# Nanobody substitutions at a strand-rich surface of a DUF5675 protein

A protein surface built from β-strands can mix aromatic rings, charged groups and exposed backbone within a small area. A binder must cover the nonpolar parts while compensating the polar groups for the water they lose. The target here, a DUF5675 domain-containing protein from Gammaproteobacteria, poses this problem to a nanobody (VHH). All structures and binding outcomes below are computed predictions, not experimental measurements.

Target sequence: MVELERWAYTPVGVFGTLRIGRWSCYTVERPWAGNRPNVSCIPEGVYPLRMRRSGVVTRSTGGEYQEGWEVCDVPGRTFIMLHPANTMDDLEGCIGPGEDIGVVRGKWSVTHSRAAFRELMDQLDERDEWTLDIRPFRVQWP

Starting nanobody: EVQLVESGGGVVQPGGSLRLSCVASRISVSLNNMAWYRQTPGNQRDWLATIVPGGAIMYADSVKGRFTVSRDNAKNTVYLQMNSLRPEDTALYYCRDLLYGYWGQGTLVTVSS

Predicted structure:
Amino acid sequence: MVELERWAYTPVGVFGTLRIGRWSCYTVERPWAGNRPNVSCIPEGVYPLRMRRSGVVTRSTGGEYQEGWEVCDVPGRTFIMLHPANTMDDLEGCIGPGEDIGVVRGKWSVTHSRAAFRELMDQLDERDEWTLDIRPFRVQWP
Amino acid sequence: EVQLVESGGGVVQPGGSLRLSCVASRISVSLNNMAWYRQTPGNQRDWLATIVPGGAIMYADSVKGRFTVSRDNAKNTVYLQMNSLRPEDTALYYCRDLLYGYWGQGTLVTVSS
């Protein structure tokens, strides 16, 4: 199970924390815009992850990877990938991991996205079945 | 274990001010993304602000201009200064580390006449 908790909803991005067991990183996505293709982040829900070949993964990793994890079975959406990205401008509905939160060229961003992506790829053994659970912020303590 | 302890809540009239504190142990407030949240009586949970290690602060639109976050690295403490308080600001206020997800116990703010 991969868990994505979205904790900030802003005009310049939706920010969250991605957790796989004890490993975690930050994420950036586009603001919610009615699930519109190429504009919106995807809806909350639980989705299968499947490895696939991806041009955006190839380009955003400088060719270090040619495959990545697709978020599957998203209503009305296709080719939603986890891939390196810093700001919402680098995304059309995909999810960008990062080691930290920062400000890049006046925009809230995630930083060290390629390093975070590399770590993420190491966490997800392609021989296993993985799901992504996307949820809003939740208060779990007291 | 990481421990976060909020304080400074109380009862205040509309238009008033309060300063909340979050004292951290076993986690550095200067090296981690720290955030303030609240839970209202209707169980609505709101993100309010995040301070990053470099000192930049992201605010929710609903509190921008009224709430200010600061920190004191020597005391390992994050603050939330709340001004121009309104009855809808009545809530249990929490600080949180955003990477590991630890919470404090919360401190209650009641805005009423």

Residues are numbered sequentially along each chain, not by an antibody scheme. In the starting model, CDR1 meets target Tyr26, Asp100 and Ile101, while CDR2 lies against target Trp7, Phe15, Ile101 and Trp108. CDR3 forms backbone hydrogen bonds to the target's strands, and the framework touches both its Trp7 region and its C-terminal loop. Each variant is made from, and compared with, the current lead, which is initially the starting design.

## CDR3 near target Trp7 and CDR2 near target Trp108

L98A, in CDR3, makes predicted binding far weaker. Leu98 rests against target Trp7 and hydrogen-bonds through its backbone to target Thr17, whereas the alanine variant cannot be placed reliably on the target. A methyl group may be too small to support the loop against the indole ring.

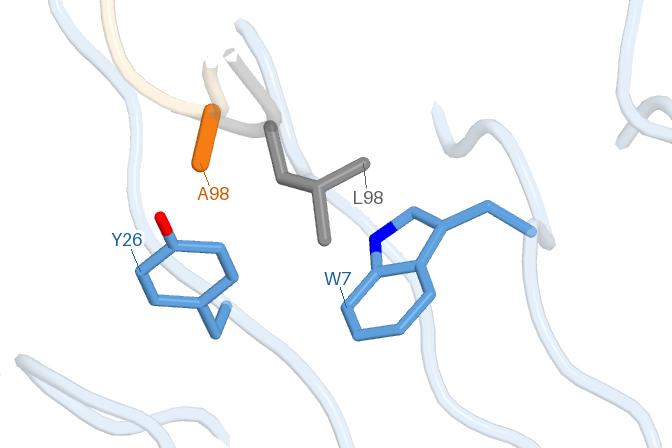
L98A laid onto the earlier design's pose, with the old side chain in gray, the new one in orange, and target Trp7 and Tyr26 in blue. Each close-up shows one of several predicted models, with close polar atoms joined by dashes; the text goes by what most predictions agree on, which may be fewer bonds.

With A56D in CDR2, predicted binding is essentially unchanged, and the starting design remains the current lead. Aspartate keeps alanine's contact with target Trp108 and also reaches target Val103, while framework Trp103 loses touch with target Val139. The added reach brings no evident net benefit.

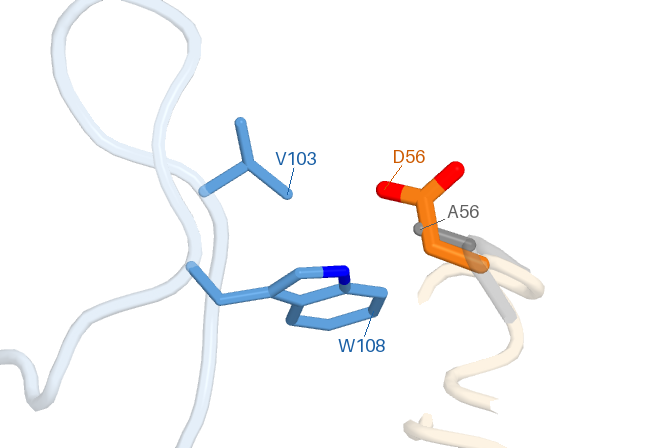
A56D beside target Val103 and Trp108.

The CDR3 substitution L98N is favored by the calculation and gives a new lead. Asparagine still lies against target Trp7, and its backbone now bonds to target Arg19 as well as Thr17, although binder Val52 loses contact with target Trp108. Taken with the alanine result, this suggests that the position needs a side chain of roughly leucine's size but not its hydrophobicity.

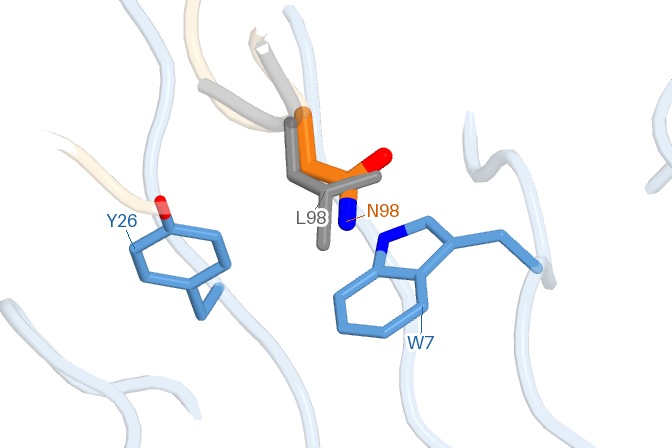
L98N with target Trp7 and Tyr26.

## CDR2 and the strand carrying target Asp100

P53K strengthens predicted binding and is carried forward. The CDR2 proline has no stable partner on the target, whereas lysine forms a salt bridge with target Asp100. Binder Val52 also regains its contact with target Trp108. The new charge pair is the likely source of the gain, though removing proline may also relax the loop.

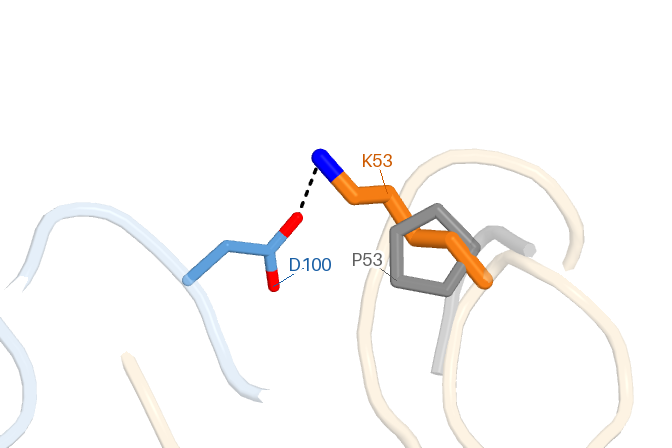
P53K beside target Asp100.

V52I/Y100R is superior by the score, and both substitutions join the current lead. In CDR2, Ile52 meets target Ile101 and Trp108 as valine does, with an extra carbon to bury. In CDR3, Tyr100 grazes target Arg19 and Ser24, and its arginine replacement grazes only Arg19. Binder Asn33 loses its packing against target Tyr26. Fuller nonpolar packing is a plausible explanation, but the effects of the two substitutions cannot be separated.

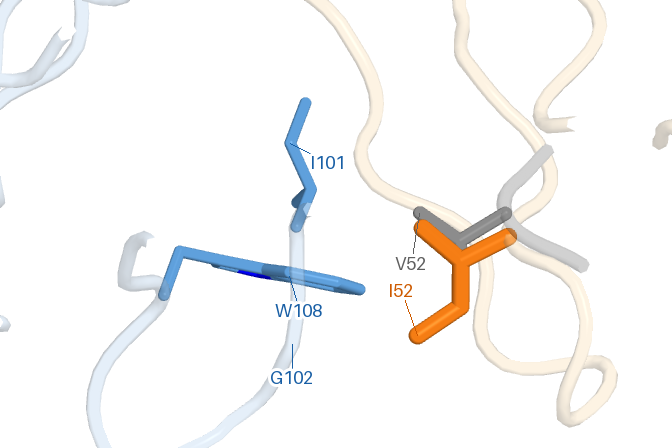
V52I among target Ile101, Gly102 and Trp108.

T50A, also in CDR2, weakens predicted binding. Threonine only brushes target Trp7, and alanine makes no lasting contact. New contacts of binder Asn33 with target Tyr26 and binder Tyr94 with target Val139 do not compensate. Thr50 is retained, and may matter partly by supporting neighboring binder side chains.

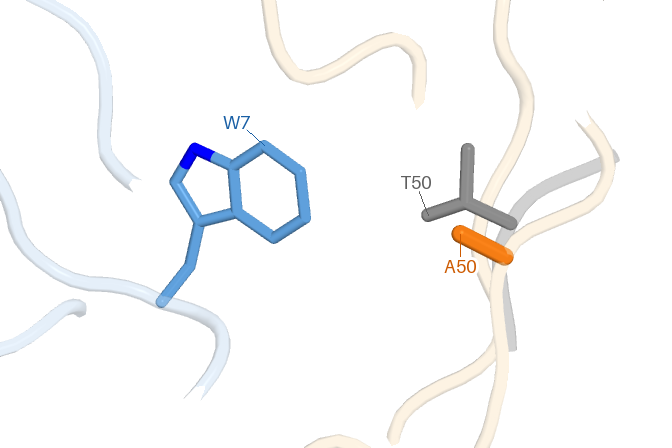
T50A near target Trp7.

I52T/D97L is strongly disfavored by the calculation. Thr52 still touches target Ile101 and Trp108, and CDR3 position 97 has no persistent target contact as either residue, so the contacts do not explain the loss. A hydroxyl may be poorly suited to the nonpolar patch, or binder Asp97 may help shape CDR3.

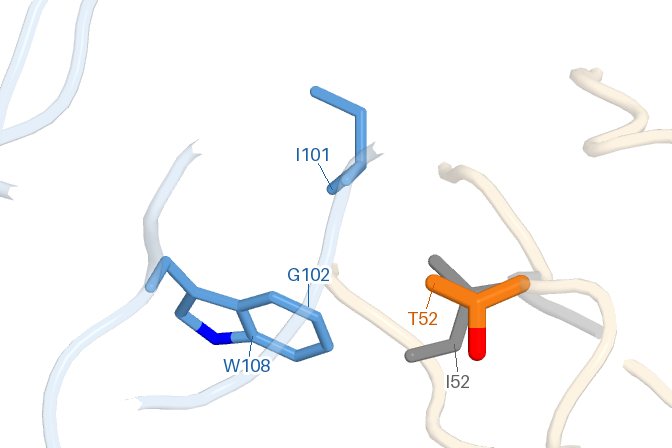
I52T with target Ile101, Gly102 and Trp108.

## CDR3 along the target's strands

For L99Q, predicted binding is weaker. Leu99 lies across target Ser24, Cys25 and Tyr26, with its backbone hydrogen-bonded to target Arg19 and Ser24. Glutamine preserves only the Ser24 bond and the Tyr26 contact. The branched, nonpolar leucine probably seats this stretch of CDR3 better than a flexible amide does.

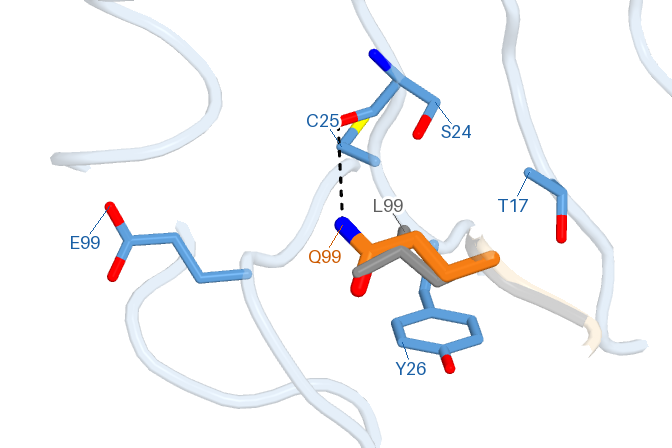
L99Q with target Thr17, Ser24, Cys25, Tyr26 and Glu99.

R96Y, at the base of CDR3, is inferior by the score. Arg96 forms a salt bridge with target Glu5, despite lying near the positive charge of target Arg19. Tyrosine exchanges that bridge for contact with target Phe137. In the framework, Gln44 gains contact with target Arg138 and Arg45 parts from target Val139. The bridge appears to be worth more than the aromatic contact and any relief from repulsion.

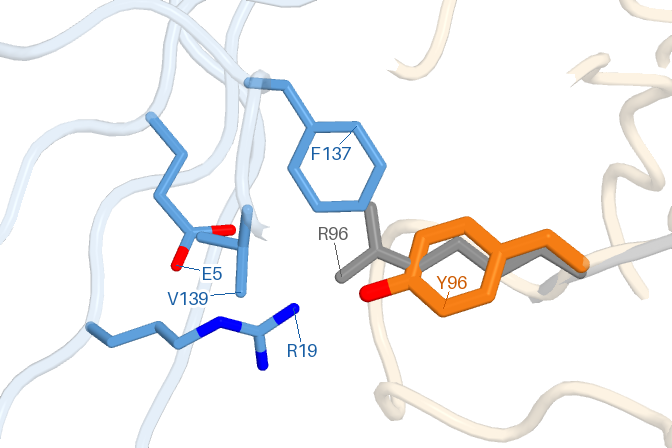
R96Y with target Glu5, Arg19, Phe137 and Val139.

I57M/L99V gives much weaker predicted binding. In the current lead, CDR2 Ile57 skims target Trp108, while Leu99 covers target Ser24 through Tyr26. The variant has no dependable modelled pose, so its contacts are unknown. A shorter, β-branched valine could disturb the CDR3 backbone bonds, but the methionine may share responsibility.

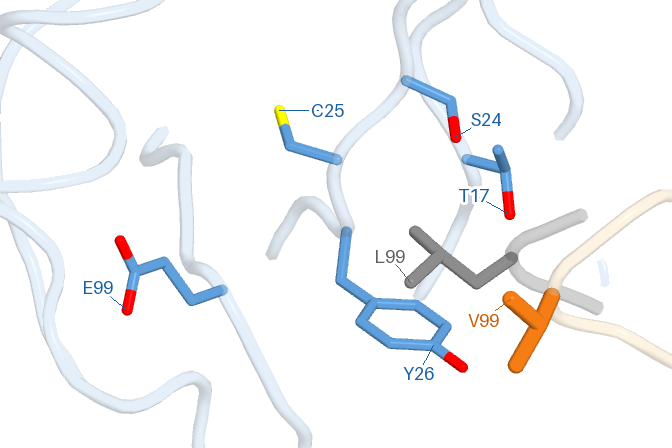
L99V with target Thr17, Ser24, Cys25, Tyr26 and Glu99.

## The nonpolar patch around target Trp108

I57T is disfavored by the calculation. Threonine, like isoleucine, makes only marginal contact with target Trp108, and framework Gln44 gains a contact with target Arg138. Neither observation accounts for the outcome. Isoleucine may instead help maintain the conformation of CDR2.

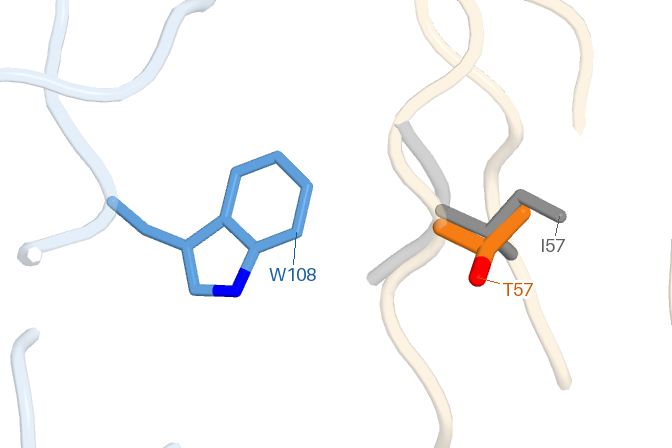
I57T near target Trp108.

I52F proves far inferior by the score. Phenylalanine still meets target Ile101 and Trp108, and binder Asn33 recovers its packing against target Tyr26. However, framework Trp47 loses target Thr10, and the Leu99 backbone loses its bond to target Arg19. These distant changes suggest that the ring is too bulky and shifts the nanobody on the surface.

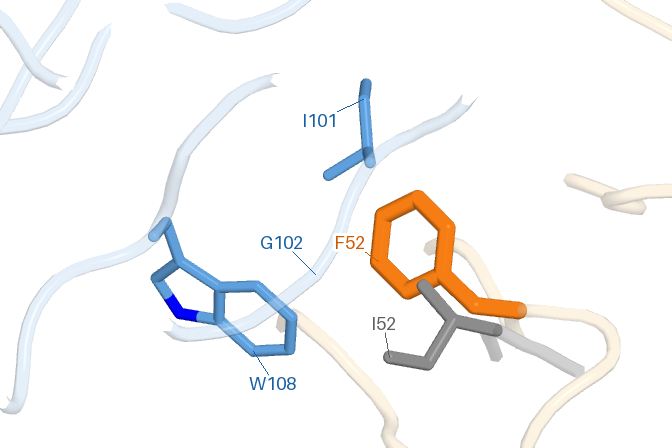
I52F against target Ile101, Gly102 and Trp108.

## CDR3 around target Arg19

L99R/R100L leads to weaker predicted binding. Arg99 retains leucine's contacts with target Ser24, Cys25 and Tyr26, and its side chain hydrogen-bonds to target Ser24 and the backbone of target Glu99. Its own backbone, however, bonds to target Tyr26 in place of Arg19 and Ser24. Leu100, like the arginine it replaces, scarcely reaches target Arg19. Altered backbone pairing may outweigh the added bonds, although either substitution could be responsible.

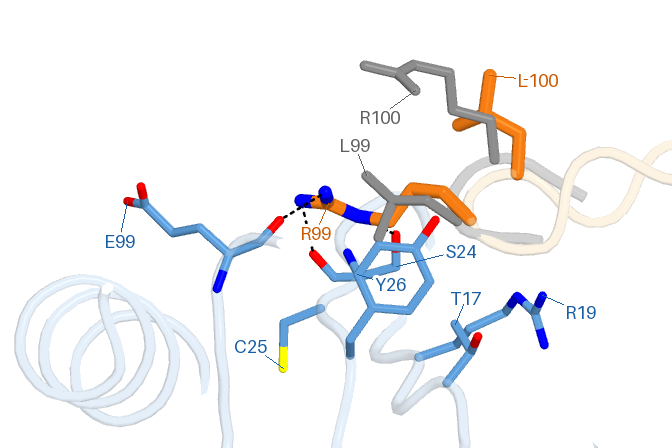
L99R/R100L with target Thr17, Arg19, Ser24, Cys25, Tyr26 and Glu99.

With G54S/G101N, predicted binding is stronger, and this variant becomes the current lead. CDR2 position 54 has no sustained target contact as glycine or serine. In CDR3, Asn101 settles against target Arg19, which Gly101 hardly touches. That contact may help, and replacing glycines may also limit loop flexibility, but neither substitution is tested alone.

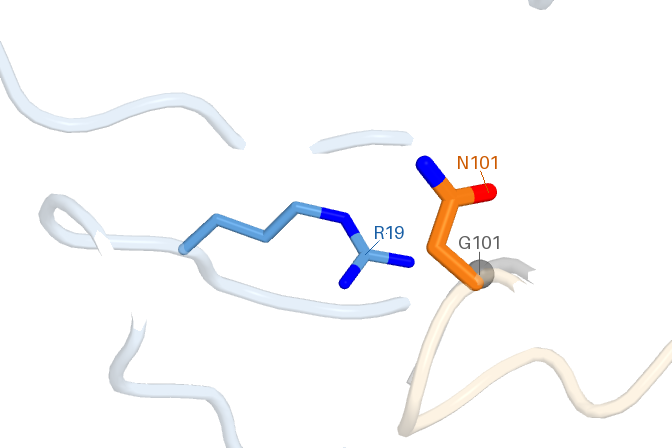
G101N beside target Arg19.

## Polar and nonpolar contacts across the CDRs

N33V/A56N is inferior by the score. In CDR1, Asn33 hydrogen-bonds to target Tyr26 and Asp100, whereas valine merely rests against Tyr26. In CDR2, Asn56 keeps target Trp108 and adds Val103. Binder Thr50 and Met58 also gain contacts with target Trp7 and Thr10, respectively. Because the similarly shaped Asp56 is neutral in the starting design, the lost hydrogen bonds are the likelier cause.

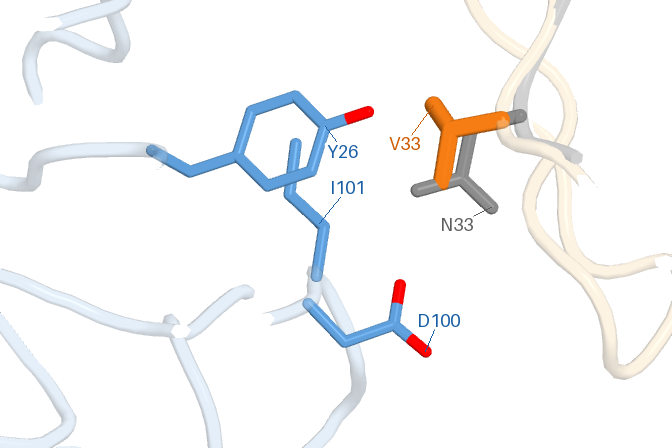
N33V with target Tyr26, Asp100 and Ile101.

I52V/K53P, which restores two starting residues in CDR2, weakens predicted binding. Ile52 in the current lead touches target Ile101, Gly102 and Trp108, but valine misses Gly102, and proline removes the salt bridge to target Asp100. The result agrees with the earlier gain from P53K, without establishing how much isoleucine contributes.

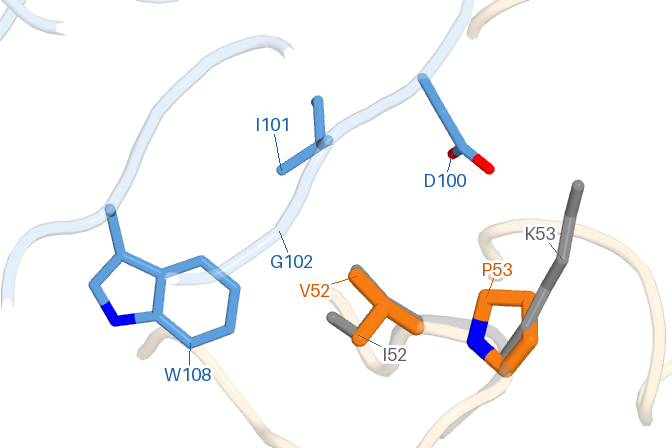
I52V/K53P with target Asp100, Ile101, Gly102 and Trp108.

The CDR3 pair R96I/L99I is disfavored by the calculation. Ile99 reproduces leucine's packing partners and backbone bonds. Ile96 touches target Phe137 but cannot pair with target Glu5, and framework Arg45 gains contact with target Arg138. As with R96Y, the missing salt bridge is the simplest explanation, though a cost from Ile99 is not excluded.

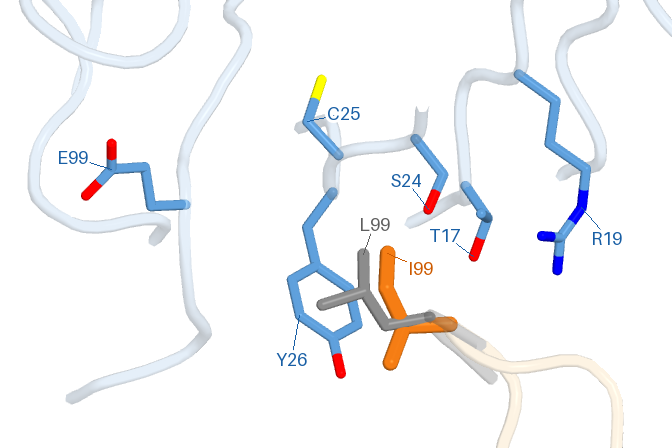
L99I with target Thr17, Arg19, Ser24, Cys25, Tyr26 and Glu99.

For I52M/R100E, predicted binding is far weaker. Met52 keeps target Ile101 and Trp108 but loses Gly102, and Glu100 loses arginine's faint contact with target Arg19. The charge reversal thus creates no salt bridge, despite the nearby positive group. Methionine may fit the patch less well than compact isoleucine, but these small contact changes do not explain so large a loss.

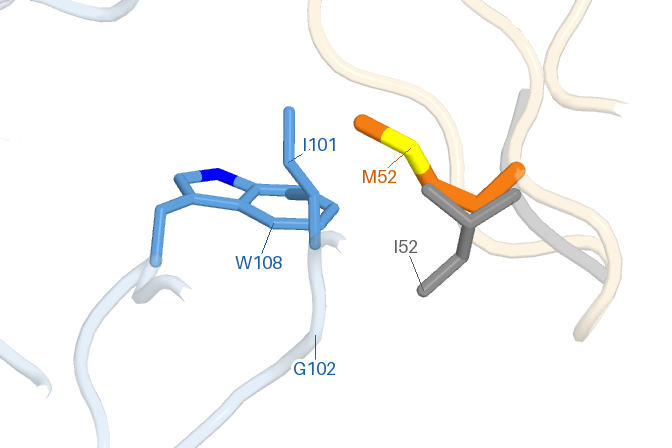
I52M with target Ile101, Gly102 and Trp108.

## The whole interface

The best design overall carries V52I/P53K/G54S/L98N/Y100R/G101N. Its predicted binding is far stronger than that of the starting nanobody, and its interface is modelled with confidence.

Final nanobody: EVQLVESGGGVVQPGGSLRLSCVASRISVSLNNMAWYRQTPGNQRDWLATIIKSGAIMYADSVKGRFTVSRDNAKNTVYLQMNSLRPEDTALYYCRDNLRNYWGQGTLVTVSS

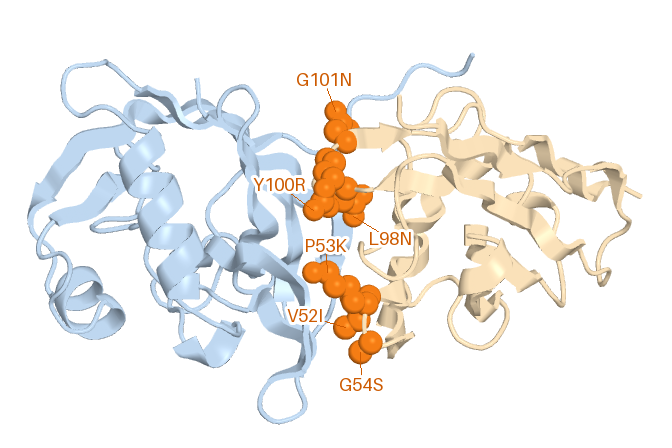
The final complex, with the target in pale blue, the binder in pale orange, and side chains that differ from the start as orange spheres.

The predictions favor a binder that answers the target's acidic groups with specific partners: Arg96 for target Glu5, Lys53 for target Asp100, and the amide of Asn33 for target Asp100 and Tyr26. Along the strands, they favor a medium-sized residue at binder position 98, preferably asparagine, against target Trp7, and leucine at 99 over target Ser24 through Tyr26. Both also bond through their backbones, while binder Asn101 lies against target Arg19.

At the nonpolar patch formed by target Ile101 and Trp108, the favored designs place a compact, branched aliphatic residue at position 52, with binder Ala56 and Met58 also covering the tryptophan. The framework completes the modelled interface. Its Tyr37 and Trp47 meet target Trp7, and its Gln39, Pro41, Arg45, Leu92 and Leu108 receive the target's tail from Val139 to Pro142, although no variant tests these positions.

The calculations argue against alanine at binder position 98, an aromatic ring at 52, long polar side chains at 99, and trading a salt bridge or hydrogen bond for extra packing. They also favor keeping binder Thr50 and Ile57, whose substitution weakens predicted binding even though they touch the target only lightly.